# Replacements in a minibinder against a Martelella LprI-like protein

The target was the lysozyme inhibitor LprI-like N-terminal domain-containing protein from Martelella.

Target sequence: MKAFGLSLAAALMLAGSTFAQDEQVKYSDAPTADCLAAADTADAMRVCIGLATAQCVDASDYGSTTVGMMECTAKEADFWDAKLNATYKELMARAEKFDKMNADDPRIVEKIADSLRDMQRAWIPYRDATCTFQYALGMGGTIASTLSSNCQLEMTAEQYIYLATAWQEN

Starting binder sequence: GLSPDEQAFFEAMVEFARENMGDEVAEILEEALAKEPSPKNLSKVFFLFNMLAFRHGKPPAALDYVRRFFREGNHSQDLYDRLFYG

Predicted starting complex, target first:
């Protein structure tokens, strides 16, 4: 009874789930990730922005629709967001180490960790506001989501590149 | 194939890119359309145009240019609707 009672409701849910999955992009980080692995300057890293998106857009008929292009862009933005968060965490650990080493130096008036934290906390709402402005430029069209999604990708990637290259240890 | 309006729109994007974002960006757009000159591929080229415009600090100007293209020409409302509302 219980195994047979799972039958109709579960089957309908599975059928519905299968139907809903027809509209999915074919996304891979690889074009952007491989580009970044070979990049050794900020300018070389900027060339990598949008490569995964471009492959994703071309990988299926759905990917080249307006909604699909937006989804491809969002998936690459998630890749850069993960890179940004990992790099921020590494830089914060380094900043805390240096602040501790320098705790007794009276010439140091600003802690590196506090400054890094304040910058990133200011950057997040600035990015969101900038991308809201891009959305507003769409004036109610579906292009508004595309403009905003692209803004999120570009600004997140650029912030990662800044954090990855702003403070190099020799 | 592209309609005359679609071809004119593509040429307008390339012209803006060349004037404001450099020859390399214009060539990227030209290569992207040449793969398959179709309305679907034109939408992909328009997406790419907006992405590159943002990267070059031109997103208000690029969007304004495209809106003026449609406003000042005798161009298909269907094309405009697909690009901005589709």

All structures and outcomes here were computed predictions, not measurements.

## M51L/F84K

With M51L/F84K, interaction with the target was predicted to be strongly disfavoured relative to the starting design, which remained the current lead. Binder F84, in helix 5, had rested against target I143 and made backbone-to-backbone hydrogen bonds with T142 and I143, while binder M51 in helix 3 only grazed the surface. The candidate could not be placed reliably. A charged lysine probably suited the isoleucine poorly, though the two replacements were not separated.

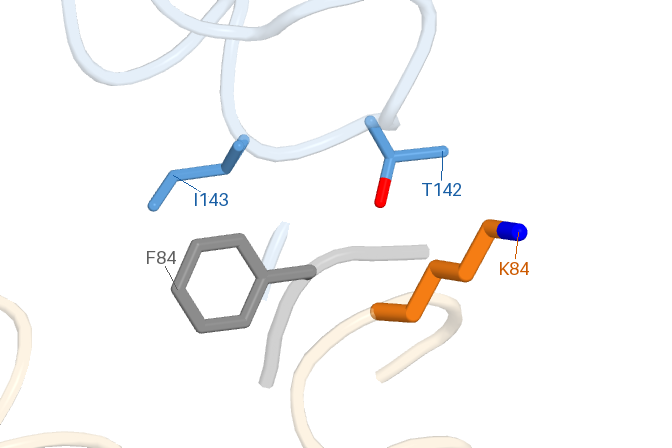
F84K is laid onto the earlier design's pose beside target T142 and I143, with the old side chain gray, the new one orange and target residues blue. Here and below, any dashes link polar atoms that lie close in one sampled model; the text follows the consensus of the predictions, so the two can differ.

## R55Y/F84Y/Y85F

The affinity of R55Y/F84Y/Y85F was estimated to be far below the current lead's. Binder R55, in helix 3, had formed a salt bridge with target E154 and a hydrogen bond to the backbone of target I49. Tyrosine could not supply that charge, and the other replacements effectively moved a hydroxyl from binder position 85 to 84. Without a dependable model of the complex, their shares stayed unclear.

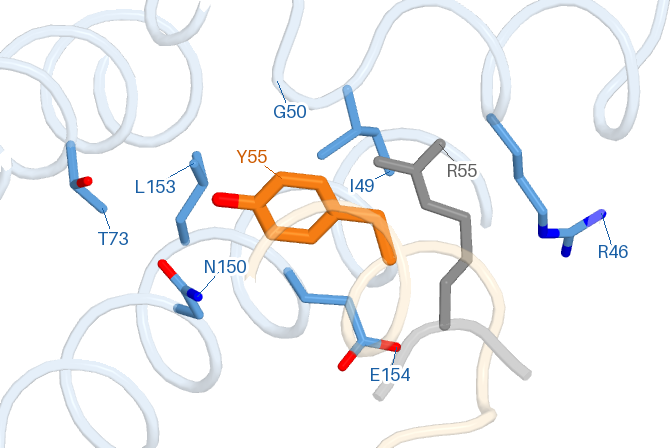
R55Y is shown with target residues including R46, I49 and E154.

## R55L/L83V/F84Y

Modelled with the target, R55L/L83V/F84Y appeared to be a much weaker binder than the current lead. Again no trustworthy arrangement emerged. Binder L83 had only brushed target I143, so suspicion fell more on the lost arginine charge opposite target E154, or on the hydroxyl added at binder position 84.

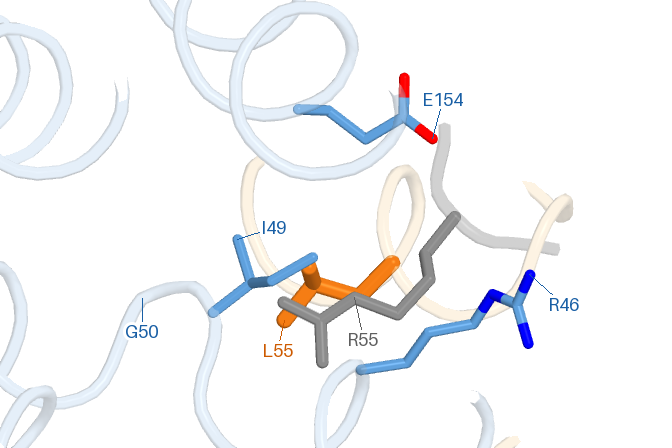
R55L is shown with target R46, I49, G50 and E154.

## P60D/L83I/Y85I

Versus the current lead, P60D/L83I/Y85I was predicted to bind worse. In helix 4, binder D60 kept proline's contact with target L137 and added a hydrogen bond to Q134. Binder I83 stayed peripheral, while I85 held the backbone bond to target T142 but lost tyrosine's packing against G141. A flat ring may cover glycine better than a branched side chain does. Binder N50 and G86 also lost their respective contacts with target L147 and T142.

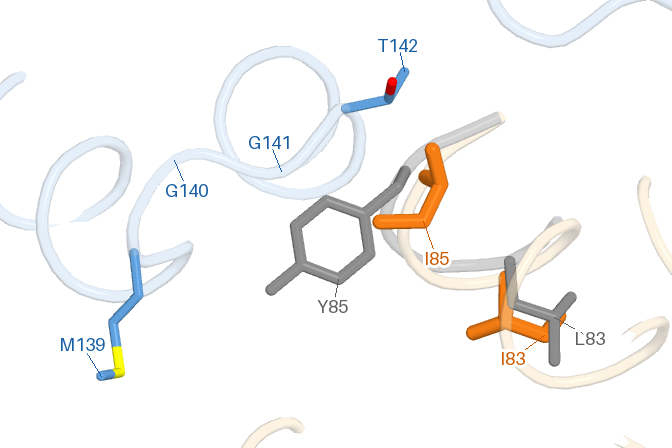
Y85I and L83I are shown with target M139, G140, G141 and T142.

## L83N/Y85M/G86S

For L83N/Y85M/G86S, the prediction was sharply reduced binding compared with the current lead. Binder M85, like isoleucine before it, kept the backbone bond but not the packing against target G141. At the binder's C terminus, S86 lost glycine's hydrogen bond to target T142, and N83 remained marginal. Binder F47 and N50 also let go of target T53 and L147, suggesting a disturbance reaching helix 3.

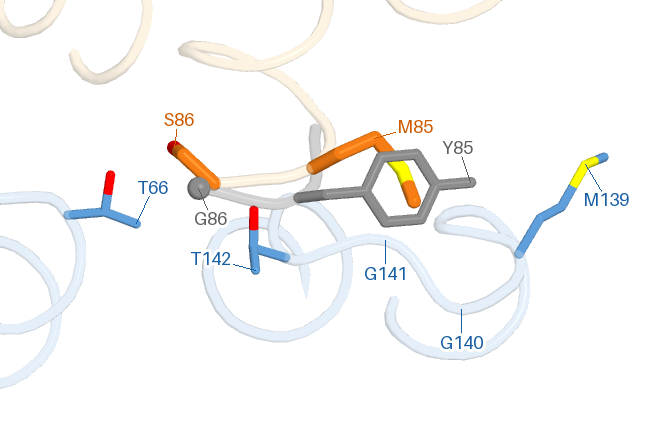
Y85M and G86S are shown with target T66 and M139 through T142.

## S43E/F54K

Set against the current lead, S43E/F54K was expected to bind far more weakly. In helix 3, binder S43 had scarcely reached target M69, but binder F54 had nestled among target Q134, C151, E154 and M155. The candidate had no convincing placement. Trading that ring for a charge probably sacrificed nonpolar packing, although the new glutamate could also have contributed.

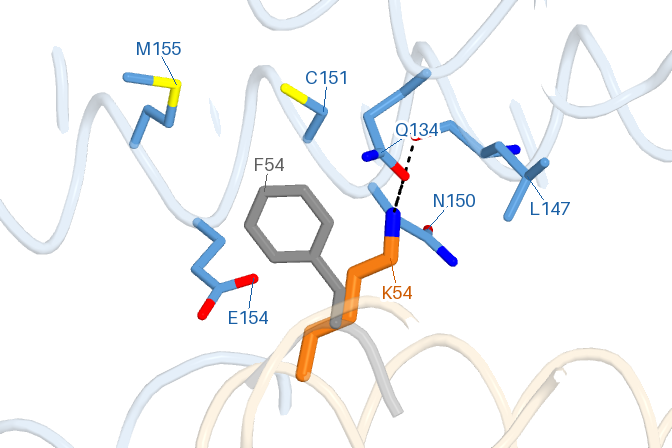
F54K is shown with target residues including Q134, C151, E154 and M155.

## F47W/F54R/P60V

Under F47W/F54R/P60V, the modelled interaction was heavily disfavoured relative to the current lead. Binder F47 had touched target T53, M69 and T146, whereas the larger tryptophan kept only M69. Binder R54 lay against target N150, C151 and E154, losing Q134 and M155 without gaining a salt bridge. Binder V60 still met target L137, but binder N50 and P59 lost their packing. The bulkier or longer side chains may have fitted poorly along helix 3.

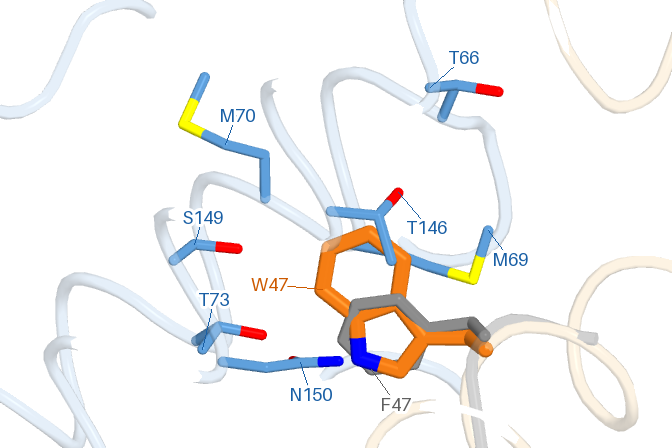
F47W is shown with target residues including M69, T73 and T146.

## P59Q/L83M

The affinity of P59Q/L83M was estimated to be higher than the current lead's, and both replacements were carried forward. Binder Q59 in helix 4 leaned on target Q134 as proline had, and binder M83 still only skimmed target I143. The gains lay elsewhere: binder P60 reached target F133, and binder L63 reached target L147. Helix 4 may have settled more closely, but neither replacement could be credited alone.

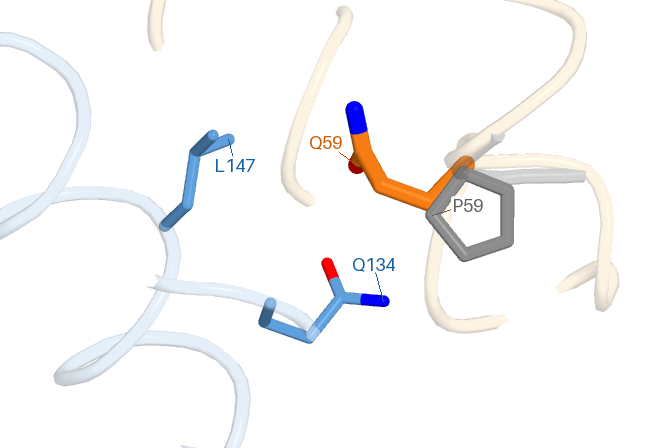
P59Q is shown with target Q134 and L147.

## K40F/K44Q

In the modelled complex, K40F/K44Q seemed a far weaker binder than the current lead. These helix 3 lysines had formed salt bridges with target D61 and D58, respectively. Binder F40 found no stable partner, while Q44 preserved the packing against target V57 and S64 without the charge. Binder Q59 also slipped off target Q134. The acidic patch apparently favoured positive charge over packing alone.

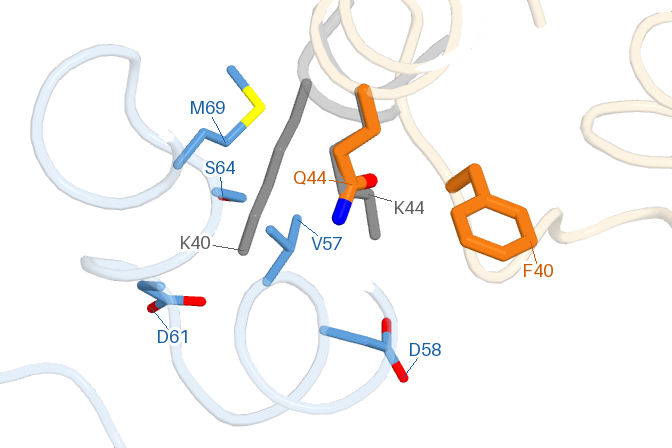
K44Q and K40F are shown with target V57, D58, D61, S64 and M69.

## N41G/N74D/D78E

Compared with the current lead, N41G/N74D/D78E was predicted to bind better, and these replacements joined P59Q/L83M. Binder positions 41 in helix 3, 74 in a loop and 78 in helix 5 made no persistent target contact before or after. Binder K44 gained packing against target M69, but the contacts did not otherwise explain the improvement.

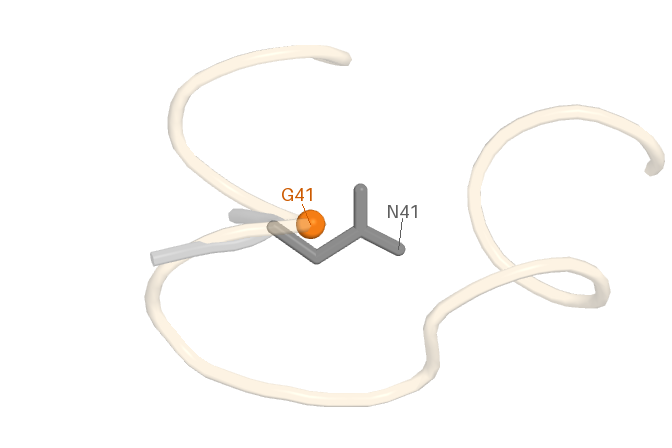
N41G is shown with no target residue near enough to draw.

## F54R/L63F/G86N

The predicted call on F54R/L63F/G86N was a large loss of binding against the current lead. Binder R54 retained only target C151 and E154 of the ring's partners. In helix 4, binder F63 kept target L147 but exchanged L137 for G138 and I143, while binder N86 preserved the backbone bond to target T142. Binder K40, K44 and Q59 each lost some packing, so the phenylalanine's new contacts may have come at the expense of overall fit.

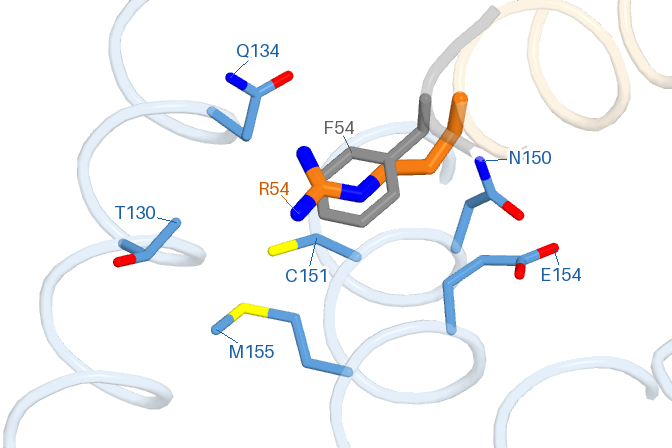
F54R is shown with target residues including Q134, C151, E154 and M155.

## F54Y/R55Y/F84Q

Beside the current lead, F54Y/R55Y/F84Q was computed to bind much more weakly. No reliable complex was obtained, so new contacts could not be read. The candidate added a hydroxyl to the ring facing target C151 and M155, removed the charge paired with target E154, and put an amide where a ring had covered target I143. Any of these could have mattered.

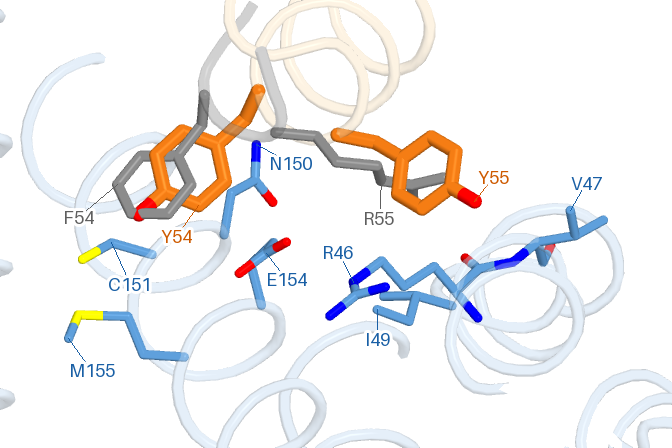
F54Y and R55Y are shown with target residues including R46, I49, C151 and E154.

## F54L/F84Y

With F54L/F84Y, binding was predicted to be strongly disfavoured relative to the current lead. Binder L54 touched target N150 and C151 but missed Q134, E154 and M155, suggesting that hydrophobicity alone did not replace the ring. Binder Y84 kept its packing and backbone bond with target I143 but lost the bond to T142. Binder Q59 gained target L147, while the contacts acquired earlier by binder K44 and P60 disappeared.

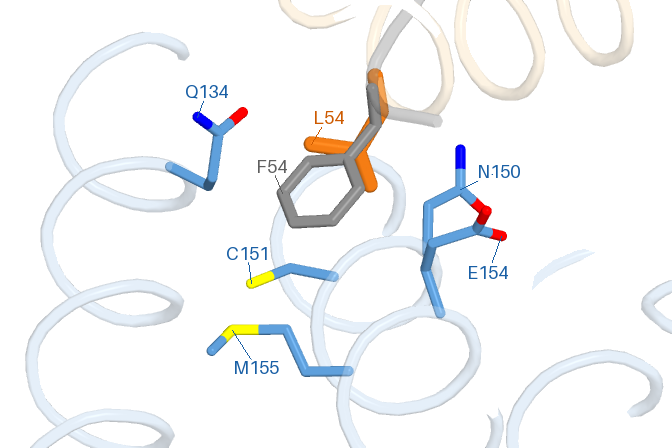
F54L is shown with target Q134, N150, C151, E154 and M155.

## M51L/L63A

The estimated affinity of M51L/L63A was far lower than the current lead's. Binder L51 kept methionine's contact with target N150 and added E154. Binder A63, however, no longer reached target L137 or L147, and binder K44 and P60 lost target M69 and F133. A gap in the hydrophobic packing at position 63 seemed the likelier cause, though neither replacement was tested alone.

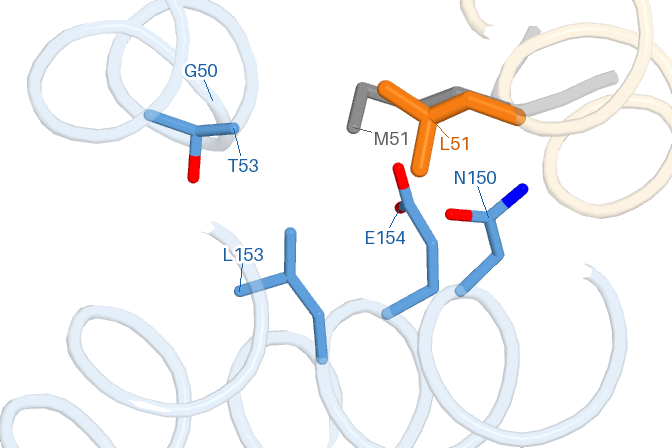
M51L is shown with target G50, T53, N150, L153 and E154.

## N50T/R67S/Y85H

As modelled, N50T/R67S/Y85H looked a much poorer binder than the current lead. Binder R67 in helix 4 had hydrogen-bonded to the backbone of target L137 and G138 and lain against M139; the short serine did none of this. Binder H85 kept target G141 and T142 but lost tyrosine's contact with G140 and its hydrogen bond to the M139 backbone.

Binder T50 still met target L147, and binder F47 gained target T73, but binder R55 lost packing and G86 its hydrogen bond. A looser hold on the target loop plausibly contributed.

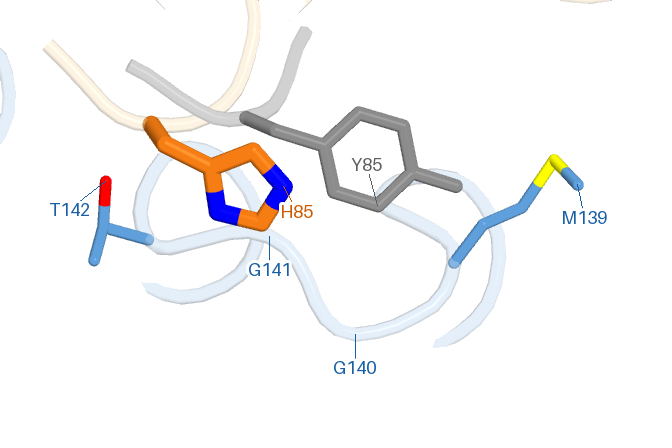
Y85H is shown with target M139, G140, G141 and T142.

## N41G/P59Q/N74D/D78E/L83M and the target's preferences

The best design overall carried N41G/P59Q/N74D/D78E/L83M. It was predicted to bind far better than the start, with a confidently modelled interface.

Final binder sequence: GLSPDEQAFFEAMVEFARENMGDEVAEILEEALAKEPSPKGLSKVFFLFNMLAFRHGKQPAALDYVRRFFREGDHSQELYDRMFYG

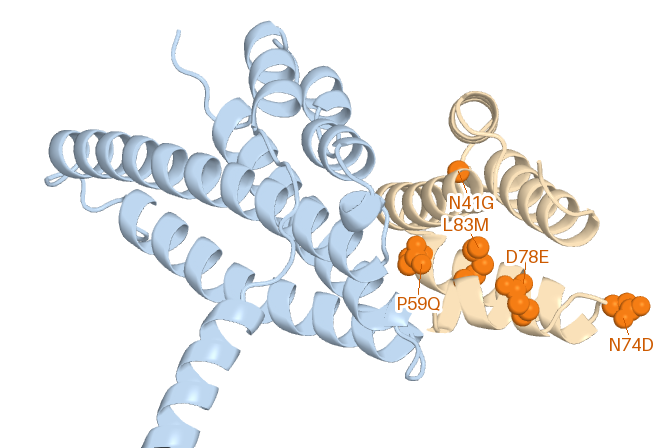
The whole final complex is shown with the target pale blue, the binder pale orange and side chains that differ from the start as orange spheres.

Every candidate combined replacements, so preferences at single positions remained inferences. On binder helix 3, the predictions favoured positive charges at K40, K44 and R55, opposite target D61, D58 and E154. They also favoured phenylalanine at binder position 47, against target T53 and M69, and at 54, among target Q134, C151, E154 and M155.

On helix 4, they favoured a medium-sized hydrophobe, binder L63, spanning target L137 and L147, and a long hydrogen-bond donor, binder R67, reaching the target backbone. At the C terminus, the aromatic binder residues F84 and Y85, followed by G86, held target M139 through I143 with packing and backbone hydrogen bonds.

The changes to avoid, by these predictions, were removing those positive charges, shrinking or enlarging binder L63, and exchanging those rings, even for similar ones. The predicted gains came from replacements at the edge of the interface or away from it, which left these central side chains in place.